# An antibody Fv against a YCII-related domain

The target is a YCII-related domain-containing protein from an unclassified Amycolatopsis. The site spans a helical surface rich in charged side chains and an adjoining strand and loops.

Target sequence: MRYLLTLHMNPTLWGTLTDDQKNAVYEGHGDFIKLVTETGEMVETKALAEPATTKTVQVKDGVAQTKTGGYVESEAFLCGYYVVDVESEDRAVELAAKIPDAQYTAVEVRQVVHEG

Starting Fv: VH: DVQLQESGPSLVKPSQTLSLTCSVTGDSITRLQWSWIRKFPGNRLEYMGYVDYSGSTSYNPSLKSRISITRDTSKNQYYLDLNSVTTEDTATYYCANQFMGYWGQGTLVTVSA VL: DIVLTQSPATLSVTPGNSVSLSCRASQSVYPFLHWYQQKSHESPRLLIKFTDVRNSGIPSRFSGSGSGTDFTLSINSVETEDFGMYFCQQSAYDPYTFGGGTKLEIK

The two are predicted to dock like this:
Amino acid sequence: MRYLLTLHMNPTLWGTLTDDQKNAVYEGHGDFIKLVTETGEMVETKALAEPATTKTVQVKDGVAQTKTGGYVESEAFLCGYYVVDVESEDRAVELAAKIPDAQYTAVEVRQVVHEG
Amino acid sequence: DVQLQESGPSLVKPSQTLSLTCSVTGDSITRLQWSWIRKFPGNRLEYMGYVDYSGSTSYNPSLKSRISITRDTSKNQYYLDLNSVTTEDTATYYCANQFMGYWGQGTLVTVSA
Amino acid sequence: DIVLTQSPATLSVTPGNSVSLSCRASQSVYPFLHWYQQKSHESPRLLIKFTDVRNSGIPSRFSGSGSGTDFTLSINSVETEDFGMYFCQQSAYDPYTFGGGTKLEIK
């Protein structure tokens, strides 16, 4: 079963962290990548561009309208993700808890269905 | 502690293949991206390419027809092959995991007839 | 390819004074902009990663800032061991690229 684990950045909270805490986050991602690669559970991981570059597109009366920013206003922004292939939802949740972002913001766990 | 060590020839003839090995101790080459970077005379740095956690590679397009980066996870080593070298390829070659700040000491490779 | 333009090419400073080094990207790479120091006969040393995060063991006189396309490395109260080359590097887009460098030298 495949799960999307979405990572969120909270700029206000990030600004309160020390350099040591921030370095631990980056190192923890490296440790997590090593873990899920060695167990064969890793499918892919990507970081996303800064949220300020986000474009939201809506079509009204057949006309495309574009705004800068997310669809939903939030203090925390999607900044990256993992896709993992695991034996159960419980394992996906267990893995999400090992991602450093779970300590400071949150990791959302959502099953990937209907793969194309 | 993490150590990276480049090894290979210091002199290569034009049209030959430059082959280098990076030996890594203290960390796994499945952790993030592991790179080859070179420094030309005149202090210009060029990012050559990397092998990532999945074994996938990315190469500088300027080198894509000539470069190959491979790895052996059982030996914790990764490799550079640069084909059809010219004197323009004379440089100090580094292996690195630049995100973690790990660099080898560098090896000077001279391409000369 | 993302072009990183560093300025000035050479910066002369008296030890004890503060300096700022500039790196401008041809498009936004924030926050994937990193700073390296390289002294003669040494490997590059990672100073700042992800725009403003000081790498472990780097003295607090080094700091980074920036957004979008404009990035700065600041060195407060330059010490004699700080002289050498400084490079910015982006890892937002393949191929990763380096700036041309700034030489920090004694005035």

All structures and outcomes here are computational predictions, and real binding may differ. Numbering runs sequentially along each chain rather than by an antibody scheme. Binder residues are labelled heavy or light; all others belong to the target. Each trial is compared with the baseline, the best design so far.

## 1. Light D52N

The light D52N variant appears in the model to be a far weaker binder. Light Asp52, in CDR-L2, only grazes target Asp19 and Lys22, yet with asparagine no reliable complex emerges. Losing a negative charge near Lys22 may matter, but such faint contacts hardly explain the effect.

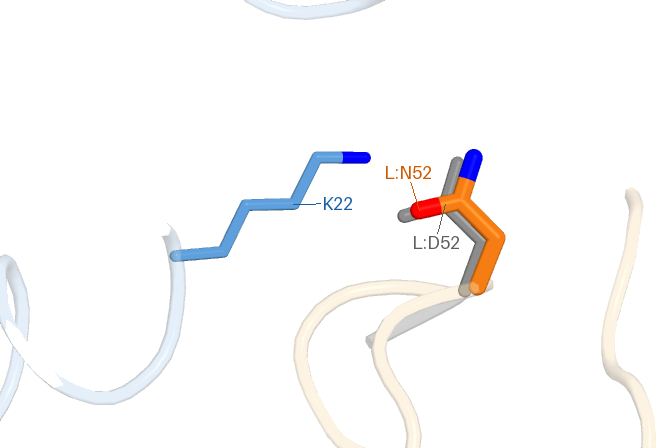
Light D52N near target Lys22, with the variant laid onto the earlier pose (old side chain gray, new orange, target residues blue). Here and below, any dashes link polar atoms that lie close in one sampled model; the discussion ignores those that don't recur across predictions.

## 2. Heavy R31G + L32R

With heavy R31G + L32R, predicted binding rises sharply, and this variant becomes the baseline. In CDR-H1, heavy Arg31 gives up a salt bridge to target Asp31 and a hydrogen bond to the Glu27 backbone; glycine merely brushes Ile33, Lys34 and Thr37. Heavy Arg32, replacing a leucine that lay against Gly30 and Ile33, takes over the salt bridge, bonds to the Gly30 backbone and rests on Lys34 despite their like charges.

Heavy Met100 loses contact with Glu27, but target Lys34 gains a salt bridge from heavy Asp27 and backbone hydrogen bonds with heavy Ser28 and Thr30. The loop seems to settle closer to the helix, though this trial cannot apportion the credit.

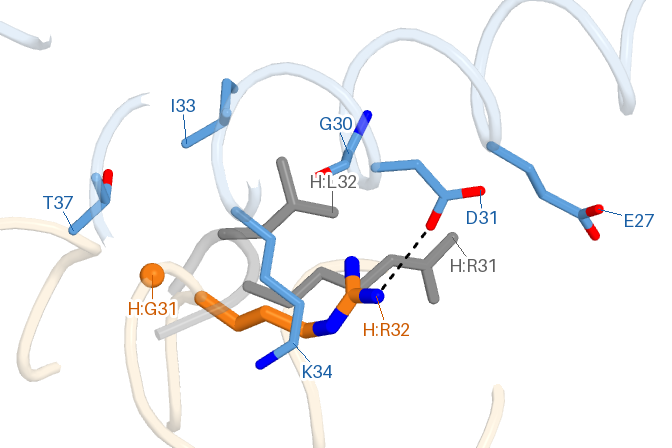
Heavy R31G + L32R with target Glu27, Gly30, Asp31, Ile33, Lys34 and Thr37.

## 3. Heavy D27Y + S28D

Incorporating heavy D27Y + S28D is expected to reduce affinity. Heavy Tyr27 only leans on target Lys34, and the salt bridge passes to heavy Asp28, which keeps its backbone bond but sits near the similarly charged Glu38. Heavy Arg32 also loses its bond to Gly30. Repulsion and altered loop seating may both contribute.

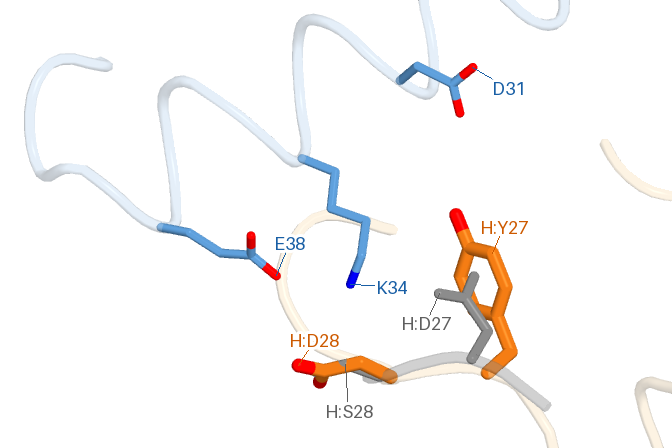
Heavy D27Y + S28D with target Asp31, Lys34 and Glu38.

## 4. Heavy G31L

Heavy G31L is predicted to fall far below the baseline, and no dependable binding mode is found. The glycine lies just against target Ile33, Lys34 and Thr37, probably leaving too little room for a branched side chain.

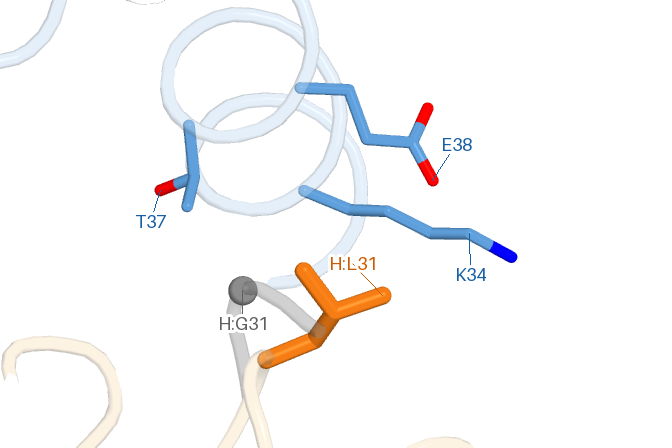
Heavy G31L with target Lys34, Thr37 and Glu38.

## 5. Heavy R32G

As modelled, the heavy R32G variant seems a much weaker binder. The salt bridge to target Asp31 and the bond to Gly30 disappear, leaving a faint touch on Ile33. Heavy Ser28 finds Glu38, but both it and heavy Thr30 lose their backbone bonds with Lys34. The arginine apparently positions the whole loop.

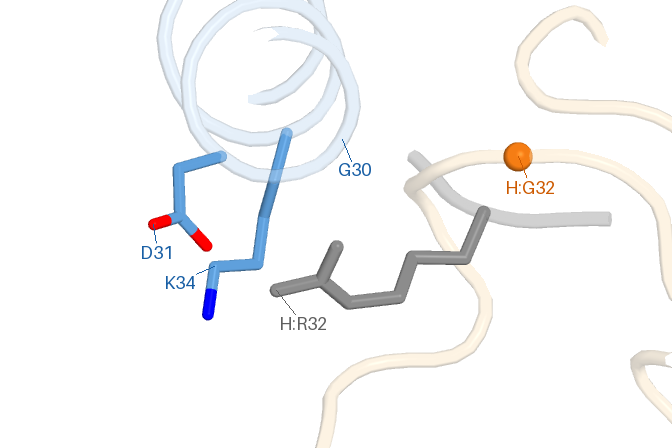
Heavy R32G with target Gly30, Asp31 and Lys34.

## 6. Light F50R

Once light F50R is introduced, binding is expected to drop steeply. Light Phe50, in CDR-L2, rests against target Tyr26; with arginine the model cannot place the binder with confidence. A long, charged side chain may be hard to accommodate beside this ring.

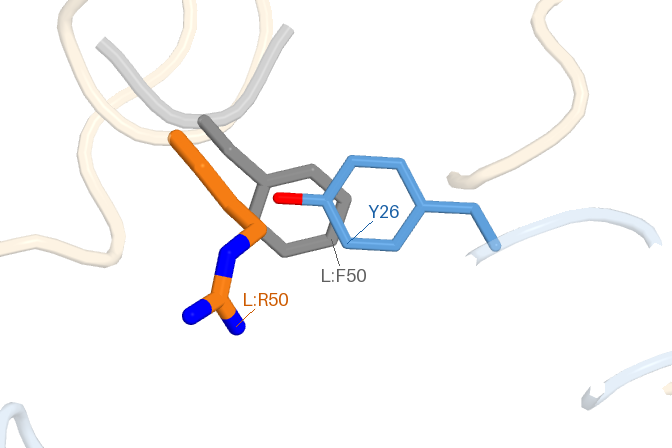
Light F50R with target Tyr26.

## 7. Heavy S28A + light F32L

Incorporating heavy S28A + light F32L greatly reduces predicted affinity. The binder docks differently: heavy position 28 loses its backbone bond with target Lys34 and has no lasting contact, while light position 32, in CDR-L1, moves from Ala47 to Ile33 and Lys34. Either replacement could cause the shift.

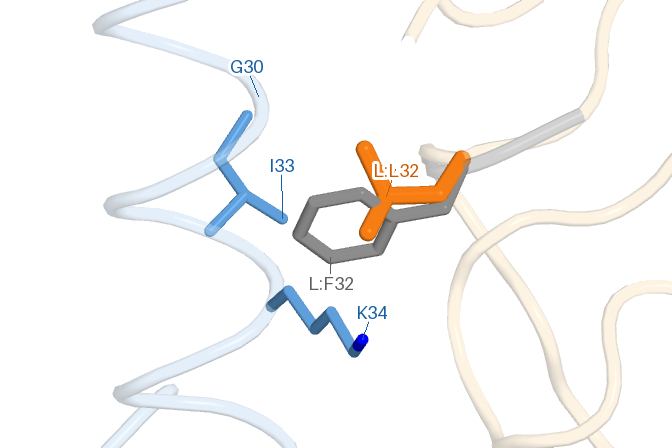
Light F32L with target Gly30, Ile33 and Lys34, the old binder laid onto the new pose.

## 8. Heavy D27E + light D52Y

Heavy D27E + light D52Y is computed to underperform the baseline by a wide margin, with no credible docking. Glutamate lengthens the salt-bridge partner of target Lys34, while tyrosine puts a neutral ring near Lys22. Trial 1 casts suspicion on the loss of light Asp52, but the two effects are not separated.

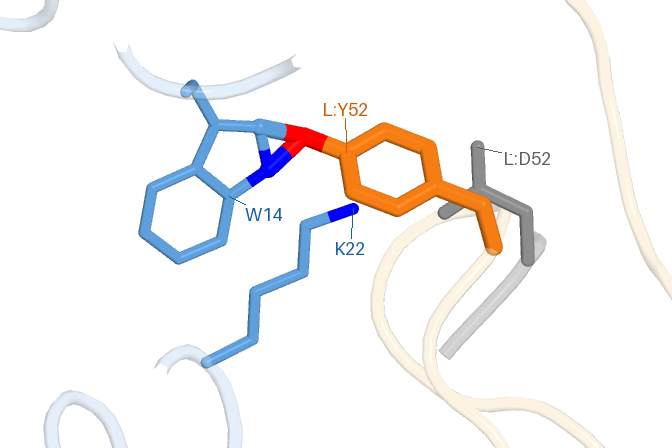
Light D52Y with target Trp14 and Lys22.

## 9. Light F50G

The light F50G variant is modelled as a stronger binder and becomes the baseline. Without the phenyl ring, this position scarcely reaches target Tyr26, and the framework residue light Lys49 now packs against the tyrosine. Together with trial 6, this suggests that free space here serves better than a large side chain.

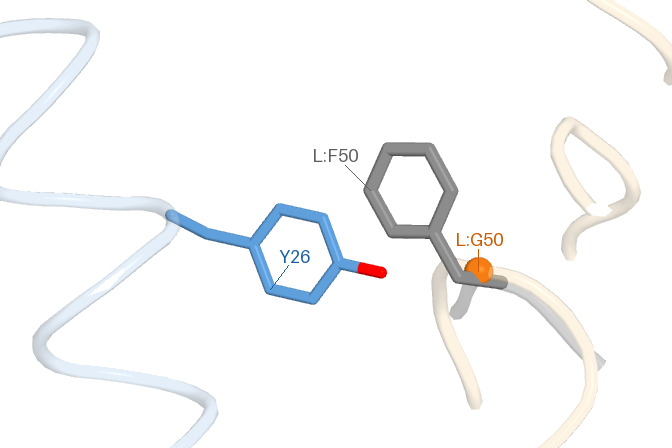
Light F50G with target Tyr26.

## 10. Light R54Q

With light R54Q, binding is expected to decrease. Glutamine keeps this CDR-L2 position's backbone bond with target Asn23 but loses the packing and salt bridge with Asp19, and light Lys49 no longer packs against Asn23. The charge pair probably secures this end of the interface.

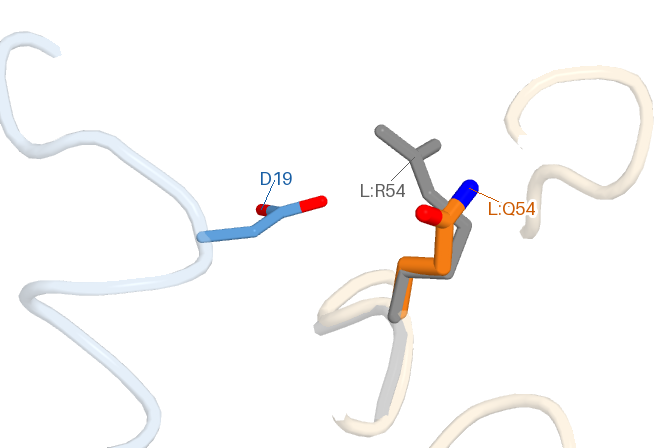
Light R54Q with target Asp19.

## 11. Heavy T30L + light Y30F

Incorporating heavy T30L + light Y30F leaves predicted affinity about the same, so the baseline stands. Heavy Leu30 keeps the backbone bond with target Lys34 and the contact with Glu38, and adds Thr37. Light Phe30, in CDR-L1, lies on Glu50 as the tyrosine does. Neither main interaction appears to need a hydroxyl.

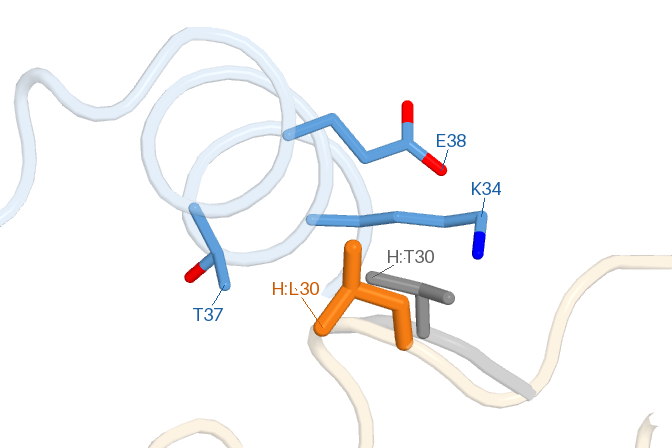
Heavy T30L with target Lys34, Thr37 and Glu38.

## 12. Heavy Y53T + light F32W

Heavy Y53T + light F32W is predicted to underperform the baseline. Heavy Tyr53, in CDR-H2, covers target Ile33, Met42 and Thr45 and hydrogen-bonds to the Thr45 backbone; threonine reaches only Ile33. Light Trp32 preserves the contact with Ala47. The lost tyrosine is the likelier cause, although it is not tested alone.

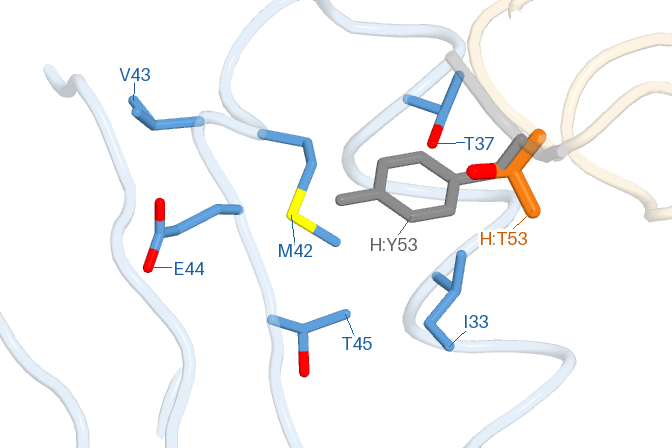
Heavy Y53T with target Ile33, Thr37, Met42, Val43, Glu44 and Thr45.

## 13. Heavy G31P + light V53S

The heavy G31P + light V53S variant looks a far weaker binder in the model, which yields no trustworthy complex. Proline constrains CDR-H1 where it passes the helix, and serine removes a nonpolar CDR-L2 side chain from target Lys22 and Tyr26. Either could be responsible.

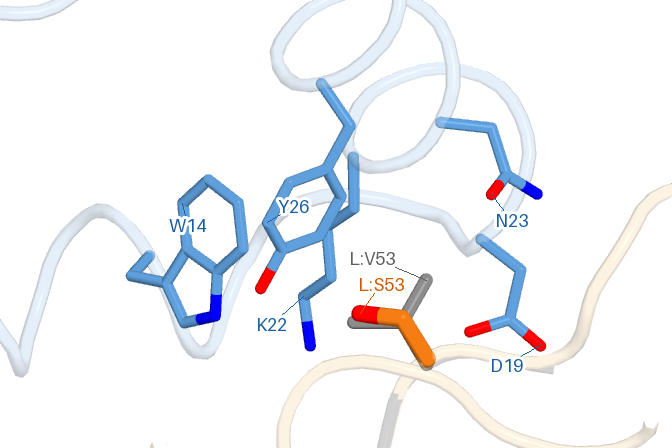
Light V53S with target Trp14, Asp19, Lys22, Asn23 and Tyr26, the variant laid onto the earlier pose.

## 14. Light Y30F

With light Y30F alone, binding is expected to stay roughly level, and the baseline is kept. Either ring lies against target Glu50, so the hydroxyl seems dispensable. This also implies that heavy T30L has little effect in trial 11.

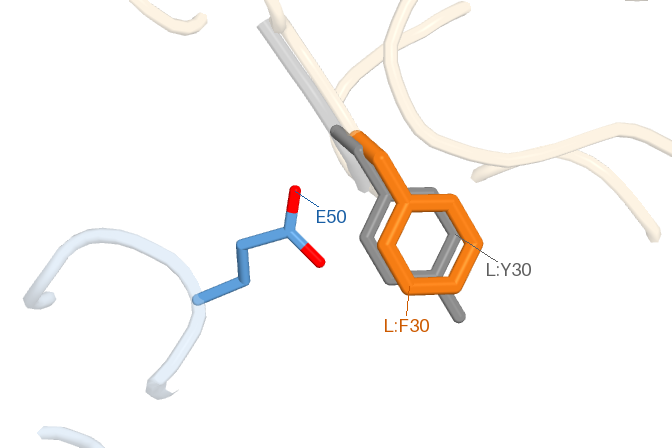
Light Y30F with target Glu50.

## 15. Heavy R32G

Incorporating heavy R32G, now alongside light Gly50, lowers predicted affinity. The links to target Gly30 and Asp31 vanish again, as do both backbone bonds with Lys34. Heavy Thr30 trades packing on Glu38 for a hydrogen bond, which apparently does not compensate.

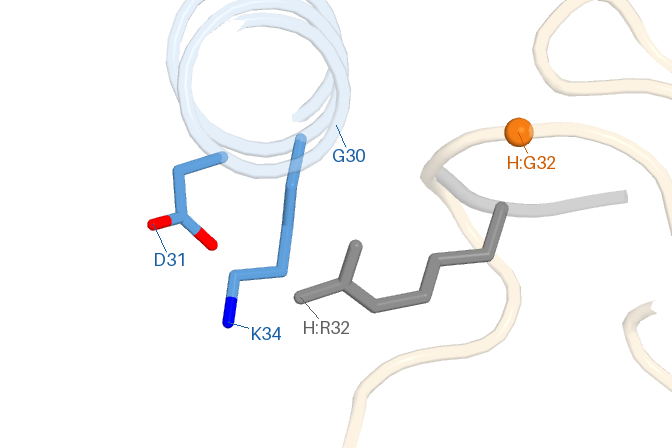
Heavy R32G with target Gly30, Asp31 and Lys34.

## 16. Heavy G31R

Heavy G31R is computed to fall well short of the baseline. The restored arginine forms salt bridges with target Glu27 and Asp31, bonds to the Glu27 backbone and touches Gly30. Yet Lys34 loses its salt bridge with heavy Asp27 and its backbone bonds with heavy Ser28 and Thr30. As with leucine, a side chain here probably keeps the loop from seating, so the glycine appears to contribute in its own right.

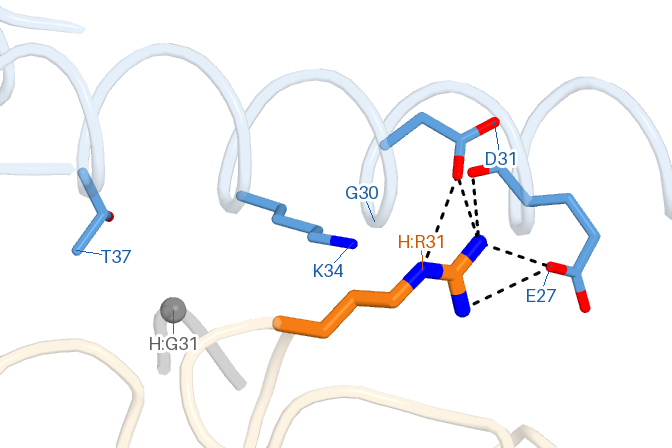
Heavy G31R with target Glu27, Gly30, Asp31, Lys34 and Thr37.

## What the target wants from a binder

The best design carries heavy R31G + L32R and light F50G. It has a confidently modelled interface and is predicted to bind far better than the starting Fv.

Final Fv: VH: DVQLQESGPSLVKPSQTLSLTCSVTGDSITGRQWSWIRKFPGNRLEYMGYVDYSGSTSYNPSLKSRISITRDTSKNQYYLDLNSVTTEDTATYYCANQFMGYWGQGTLVTVSA VL: DIVLTQSPATLSVTPGNSVSLSCRASQSVYPFLHWYQQKSHESPRLLIKGTDVRNSGIPSRFSGSGSGTDFTLSINSVETEDFGMYFCQQSAYDPYTFGGGTKLEIK

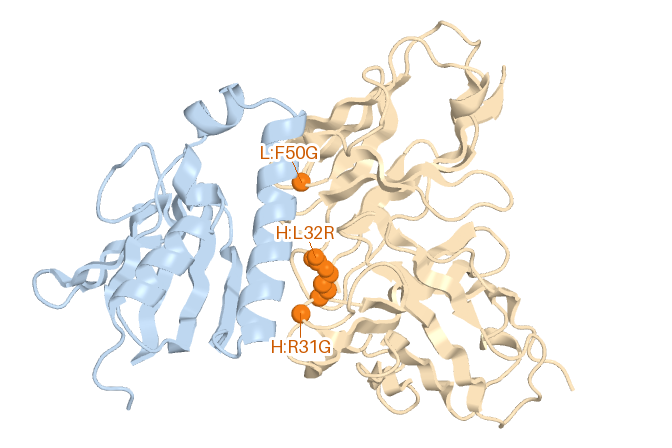
The final complex, with the target pale blue, the binder pale orange and side chains that differ from the start as orange spheres.

The predictions favor a CDR-H1 seated closely on the helix, with glycine at heavy 31, arginine at heavy 32 facing target Asp31, and heavy Asp27 and the backbone of heavy 28 and 30 engaging Lys34. Heavy Tyr53 supplies the reach to the strand at Thr45, though the evidence for it comes from a paired replacement.

On the light chain, they favor glycine at 50, leaving target Tyr26 to light Lys49 and Val53, along with aspartate at 52 and arginine at 54 opposite Asp19. Light 30 accepts tyrosine or phenylalanine, and heavy 30 appears to tolerate leucine.

They disfavor bulk at heavy 31 or light 50, removal of the charges at heavy 32, light 52 or light 54, and possibly an acid near target Glu38. New salt bridges are a poor trade when they cost the network around Lys34.